The surface this nanobody covers on phosphopantetheine adenylyltransferase, an enzyme of coenzyme A biosynthesis, is a patchwork of helix and loop. A lysine-rich stretch lies beside a group of aromatic side chains, with acidic residues scattered around them. The structures and outcomes that follow are all computed, and none has been checked by experiment.

Target sequence: MKTVITYGTFDMFHIGHLKLLERAKELGDRLIVAVSSDELNKVKGKKVIIPYDQRAKIVESIKFVDMVIPEDNWEQKIKDVKDNNVDIFVMGDDWEGKFDFLKEHCEVVYLSRTKNVSTTQFKNSAESIIKLLEQMVKELE

Starting nanobody, numbered sequentially along the chain rather than by an antibody scheme: DVQLQESGGGLVQAGGSLRLSCAASGSISKFPIIGWWRQAPGKEREFVARIEGDDDIELADSVKGRFTISIDSAENTLALQMNRLKPEDTAVYYCFAEGPRSYWGQGTQVTVSS

The predicted pose of the binder on its target:
């Protein structure tokens, strides 16, 4: 049995997330997904729209995902790999080379990402639309 | 083991500018996360700015529009350009990096006088 792990925030879950999880599952027999906690994201200064409980529940419901664990601190990756007998650590290729320190413990794979979809792009577009609508309302007054 | 060293702190009048630098003993571009935190007297250390992955930059709301974070690959340094400084920016500024573990610099004092 080959165990695969991947890490992410999975805020505002979209097709790019789903395709990554599918491709990660295809590398092995069991896929573990670590979802960043609200506490970790606060410490990292990362703005997250959907609370951890909801993000984790959505990811857990994906048919490619066999288990969800919380990511409570950045340093847990080596421990998670050892504790879960992980064979393959997977991230998107925007992280290329940055997790190579894990190669002493398991295989490290970087997958090409689905272009034209990201949570950051969606949030930025929503902010732009809101600003445009606010200006239009002001002009009608 | 990784060593981080800050420089560029000092005393500046309100409205002024400072540029902080952080040098690393290893390749700074290999870290998944690199950035800046600060700690004012009597307060908890707070997030200022970070670069995540290759190009995901985030800044704290209190510094957006005033501070810029960047990597100088040729110098192997992380920089924080601080403009329009306010007295509430007075703090010790820490460089940090995340890899196999968390790494922190010793900190550099920034003091903004009114």
């Amino acid at each position: 049995m080959k165990t695969v792990i991947t890490y992410g925030t999975f805020d505002m879950f979209h097709i790019g997330h789903l395709k990554l999880l599918e491709r990660a599952k295809e590398l092995g027999d069991r896929l573990i997904v670590a979802v960043s906690s609200d506490e970790l994201n606060k410490v990292k200064g990362k703005k997250v729209i959907i609370p951890y409980d909801q993000r984790a529940k959505i990811v857990e419901s994906i048919k490619f995902v066999d288990m969800v664990i919380p990511e409570d601190n950045w340093e847990q990756k080596i421990k998670d790999v050892k504790d879960n007998n992980v064979d393959i650590f997977v991230m998107g290729d925007d992280w290329e080379g940055k997790f190579d320190f894990l190669k002493e413990h398991c295989e490290v794979v970087y997958l090409s990402r689905t272009k034209n979809v990201s949570t950051t792009q969606f949030k930025n577009s929503a902010e732009s639309i809101i600003k445009l609508l606010e200006q239009m309302v002001k002009e009608l007054e | 083991d990784v060593q981080l060293q800050e420089s560029g702190g000092g005393l500046v009048q309100a409205g002024g500018s400072l540029r902080l630098s952080c040098a690393a003993s290893g390749s700074i571009s290999k870290f998944p996360i690199i950035g800046w935190w600060r700690q004012a007297p009597g307060k908890e250390r707070e997030f200022v700015a970070r670069i995540e992955g290759d190009d995901d930059i985030e800044l704290a709301d209190s510094v957006k529009g005033r501070f810029t974070i960047s990597i100088d690959s040729a110098e192997n340094t992380l920089a924080l350009q601080m403009n329009r400084l306010k007295p509430e920016d007075t703090a010790v500024y820490y460089c940090f990096a995340e890899g196999p573990r968390s790494y922190w610099g010793q900190g550099t004092q920034v003091t903004v006088s009114s």

In the starting model, the binder's CDR1 lies against target W74, W95, K98 and F99. CDR2 supplies salt bridges, from E52 to target K46 and from D54 to target K98, while CDR3 meets target W74, E75 and F101. The framework takes part too, with W37 and F47 covering target V43 to G45. Each variant is built on the incumbent, the best design so far, and compared with it.

The first mutation is E to D at position 58, a CDR2 residue that only grazes target G45 and K47. Predicted binding is essentially unchanged, and the incumbent stays. The shorter acid still brushes G45, and binder D54 picks up a backbone hydrogen bond with target D94. Position 58 is probably too peripheral for its length to matter.

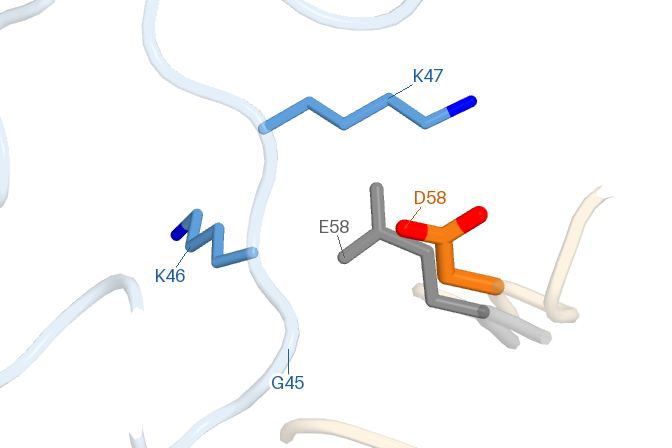
E to D at position 58 near target G45, K46 and K47, with the old side chain gray, the new one orange and target residues blue. Here and below, any dashes link polar atoms that lie close in one sampled model; the discussion ignores those that don't recur across predictions.

The next variant combines I to M at position 33, G to A at position 53 and G to Q at position 99. In CDR1, I33 rests against target W74. G53 in CDR2 skims target D94, W95 and K98, and G99 in CDR3 skims W74 and F101. Together the mutations are predicted to impair binding severely. The complex cannot be modelled reliably, so there are no new contacts to read. Replacing glycines can crowd an interface or strain a loop, but no single mutation can be blamed.

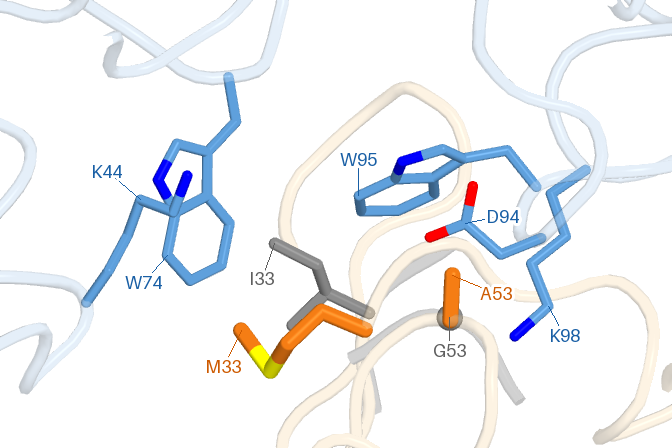
G to A at position 53 and I to M at position 33, with target K44, W74, D94, W95 and K98.

I to V at position 33 comes next, paired with P to Y at position 100 in CDR3. The old residues lean on target W74 and F101, respectively. This pair is predicted to impair binding, and again the binder's placement is uncertain. Valine may offer too little surface, or tyrosine may be too bulky for the proline's place.

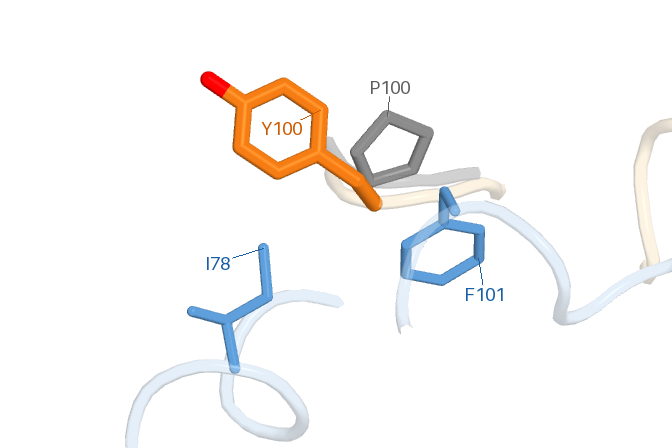
P to Y at position 100, beside target I78 and F101.

Back at the light contact with target G45 and K47, E to R at position 58 reverses the charge. The prediction for binding hardly moves. The arginine sits near the like-charged target K46, and binder E52 loses its salt bridge to that lysine. These contacts look unfavorable and do not explain the tie, though it fits a tolerant position at the rim.

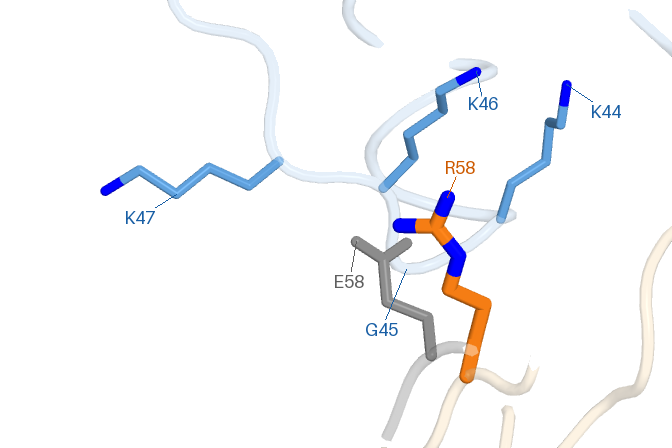
E to R at position 58, alongside target K44 through K47.

Another variant brings P to W at position 32, E to V at position 98 and S to R at position 102. P32 in CDR1 nestles against target W95, K98 and F99. In CDR3, E98 lies on target W74 and S102 hydrogen-bonds to target E75. Binding is predicted to stay about level, so none of these is kept. The tryptophan extends its reach to W74, K77 and F101, the valine still touches W74, and the arginine forms a salt bridge with E75. However, the hydrogen bonds from position 102 disappear, as does binder R101's contact with E75, so gains and losses may cancel.

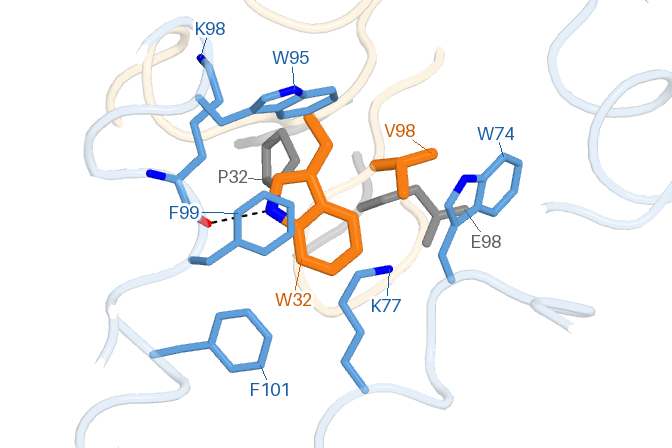
P to W at position 32 and E to V at position 98, among target W74, K77, W95, K98, F99 and F101.

D to N at position 54 is then tried with G to Y at position 99. The aspartate is the salt-bridge partner of target K98, and the glycine makes only glancing contact with W74 and F101. The combination is predicted to impair binding and yields no trustworthy model of the complex. It removes a charge and adds bulk at once, and the cause remains unresolved.

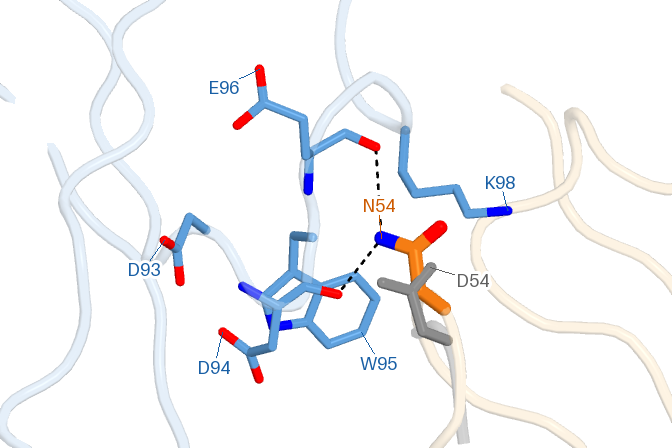
D to N at position 54, near target D93 through E96 and K98.

E to M at position 98 changes only the CDR3 glutamate lying on target W74. It is predicted to improve binding and becomes the incumbent. Methionine touches the same tryptophan, so the likely gain is in the character of the contact: a flexible, nonpolar chain suits an indole ring and avoids partly burying a charge. Valine brought no net gain here, but it is shorter and came with other mutations.

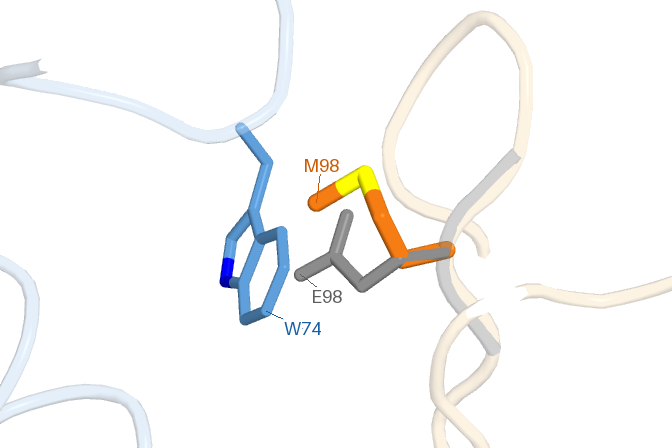
E to M at position 98, against target W74.

On that background, D to N at position 54 returns, now with R to A at position 101 in CDR3. D54 bridges to target K98, and R101 lies along target E75. This variant is predicted to improve binding, and both mutations are carried forward. Asparagine trades the salt bridge for hydrogen bonds to the backbone of target D94, while alanine only brushes W74 and E75. Binder M98 also reaches target K44. A neutral amide may sit more comfortably beside the acidic D93 and D94, although the credit cannot be divided and the same mutation was part of an earlier loss.

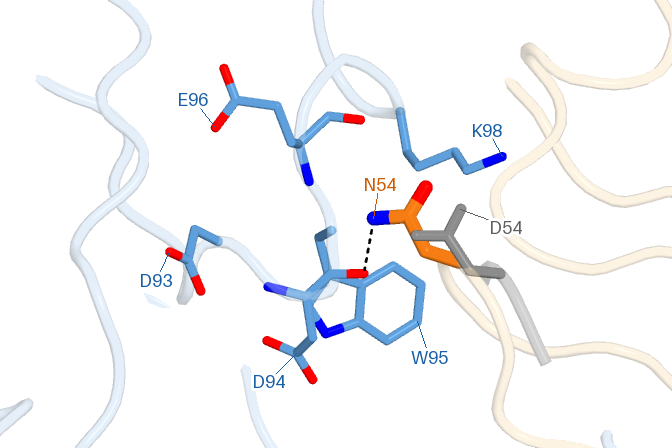
D to N at position 54, with target D93, D94, W95, E96 and K98.

Next are K to S at position 30 and S to K at position 102. K30 in CDR1 is at the edge of target K98, and S102 hydrogen-bonds to target E75. No real change in binding is predicted, and the incumbent holds. S30 remains marginal. K102 keeps the backbone hydrogen bond and lies against E75 without forming a salt bridge, perhaps an even exchange for the serine's side-chain bond.

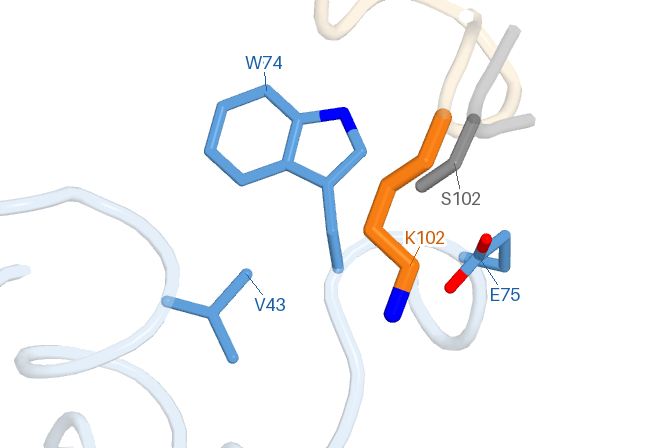
S to K at position 102, near target V43, W74 and E75.

The following variant carries E to T at position 52, N to S at position 54 and A to L at position 101. E52 pairs with target K46 and touches W95, N54 bonds to the D94 backbone, and A101 skims W74 and E75. These changes are predicted to impair binding. Threonine retains W95 but loses the salt bridge, serine loses the hydrogen bonds, and leucine settles against E75. The lost polar contacts in CDR2 are the likeliest cause, though none is tested alone.

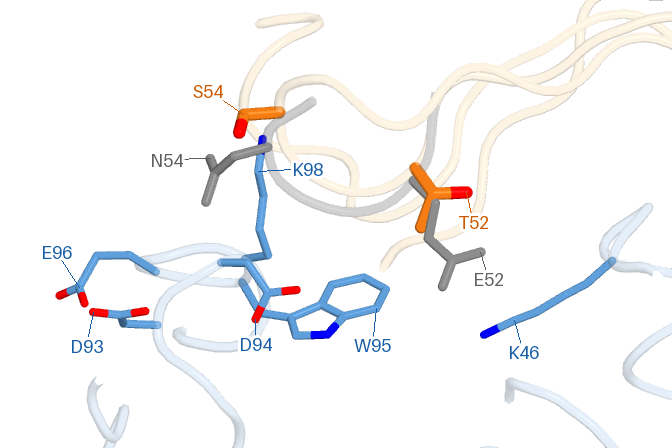
N to S at position 54 and E to T at position 52, with target K46, D93 through E96 and K98.

In CDR3, A to Y at position 101 joins S to T at position 102, replacing a faint contact with target W74 and E75 and a hydrogen-bonding partner of E75. The variant ties with the incumbent in predicted binding and is set aside. Threonine preserves the serine's hydrogen bonds and tyrosine rests on E75, but binder R50 lets go of target G45 and K46. Extra bulk at 101 seems to buy little.

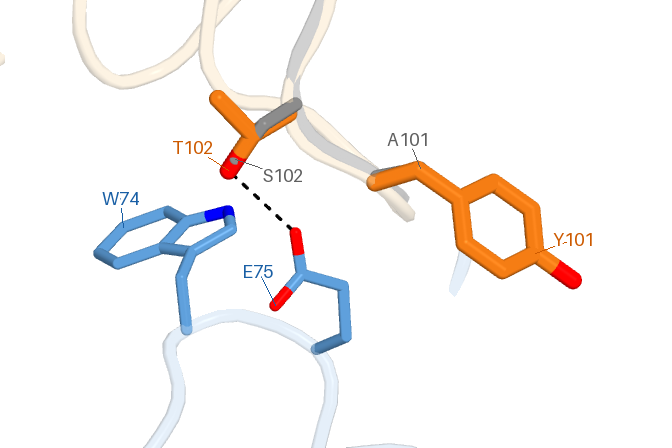
S to T at position 102 and A to Y at position 101, beside target W74 and E75.

I to L at position 33 alters a residue that now touches both target K44 and W74. Predicted binding is much the same, so isoleucine stays. Leucine keeps K44 but leaves W74. Binder E52 gains a salt bridge to K44 and N54 bonds to the target D93 backbone, while R50 again releases G45 and K46. It looks like an even redistribution of contacts.

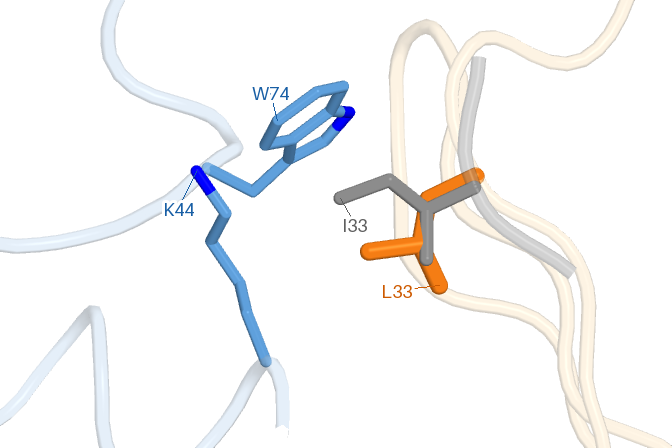
I to L at position 33, with target K44 and W74.

S to D at position 29 changes a CDR1 residue whose backbone hydrogen-bonds to target K98. This is predicted to leave binding as it is, and it is not kept. The bond persists and no salt bridge forms, as one might expect when the main chain makes the contact.

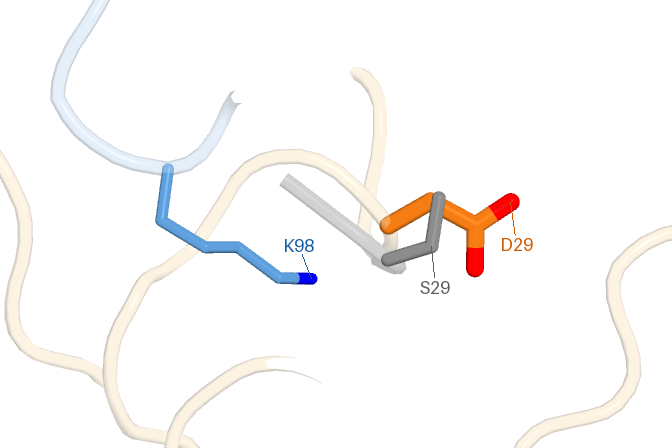
S to D at position 29, next to target K98.

P to V at position 100 is then combined with S to K at position 102, where the proline contacts target F101 and the serine bonds to target E75. The pair is predicted to improve binding and takes over as incumbent. Valine stays against F101, and this time the lysine does form a salt bridge with E75, retaining the backbone hydrogen bond. Since K102 gave no gain alongside S30, replacing the rigid proline may let the loop position the lysine better.

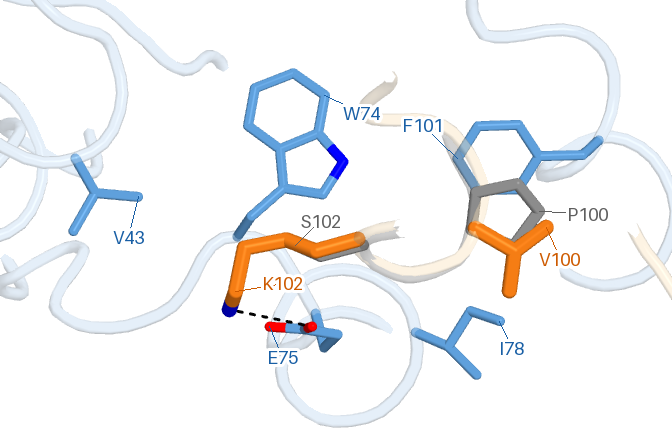
S to K at position 102 and P to V at position 100, with target V43, W74, E75, I78 and F101.

Three familiar mutations now come together: K to S at position 30, I to L at position 33 and G to Y at position 99. K30 grazes target K98, I33 touches K44, W74 and W95, and the G99 backbone now hydrogen-bonds to W74. The set is predicted to improve binding, and all three are kept. Tyrosine preserves that bond and lays its ring against target F101. Leucine retains only K44, and the E52 bridge to K44 and the N54 bond to D93 reappear, while S30 stays peripheral. The aromatic contact is a plausible source of the gain, but it is not isolated. Y99 and N54 fared badly together on the starting design, so the surrounding mutations probably matter.

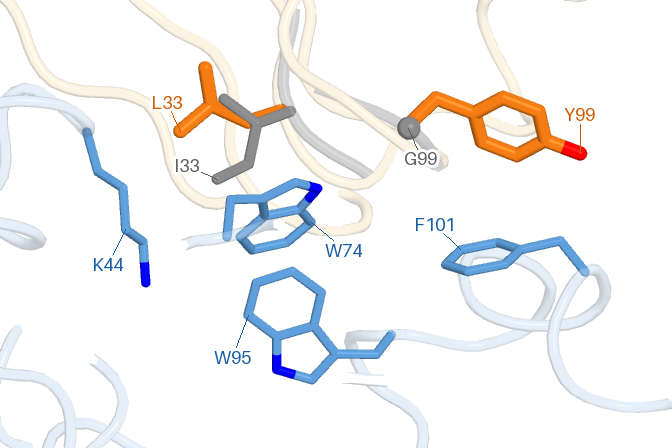
I to L at position 33 and G to Y at position 99, among target K44, W74, W95 and F101.

That variant is the overall best, with a confidently modelled interface and far better predicted binding than the start. It carries S30, L33, N54, M98, Y99, V100, A101 and K102.

Final sequence: DVQLQESGGGLVQAGGSLRLSCAASGSISSFPLIGWWRQAPGKEREFVARIEGNDDIELADSVKGRFTISIDSAENTLALQMNRLKPEDTAVYYCFAMYVAKYWGQGTQVTVSS

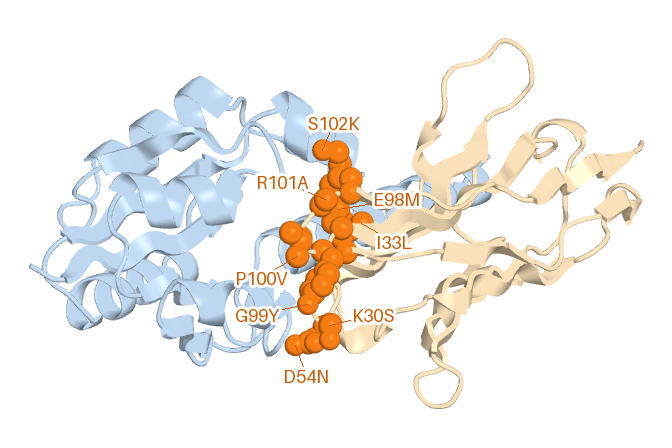
The whole final complex, with the target pale blue, the binder pale orange and side chains that differ from the start as orange spheres.

The predictions favor a binder that covers the target's aromatic residues with nonpolar side chains and meets the surrounding charges selectively. Methionine at binder position 98, against target W74, is the one gain traced to a single mutation. P32 covers target W74, W95 and F99, while V100 and, in this remodelled loop, Y99 cover F101. Framework W37 and F47 hold the V43 to G45 stretch throughout, though neither is varied. For the polar contacts, the models favor an acid at 52 for target K44 and K46, an amide at 54 for the D93 and D94 backbone, and lysine at 102, alongside V100, for E75.

Positions 29 and 58 appear to offer little, and alanine suffices at 101. The combinations to avoid are those that strip the polar contacts from 52 and 54 together, along with the unplaceable sets containing M33, A53 and Q99, or V33 and Y100. Those warnings apply to the combinations, since a mutation predicted to lose in one setting can belong to a gain in another.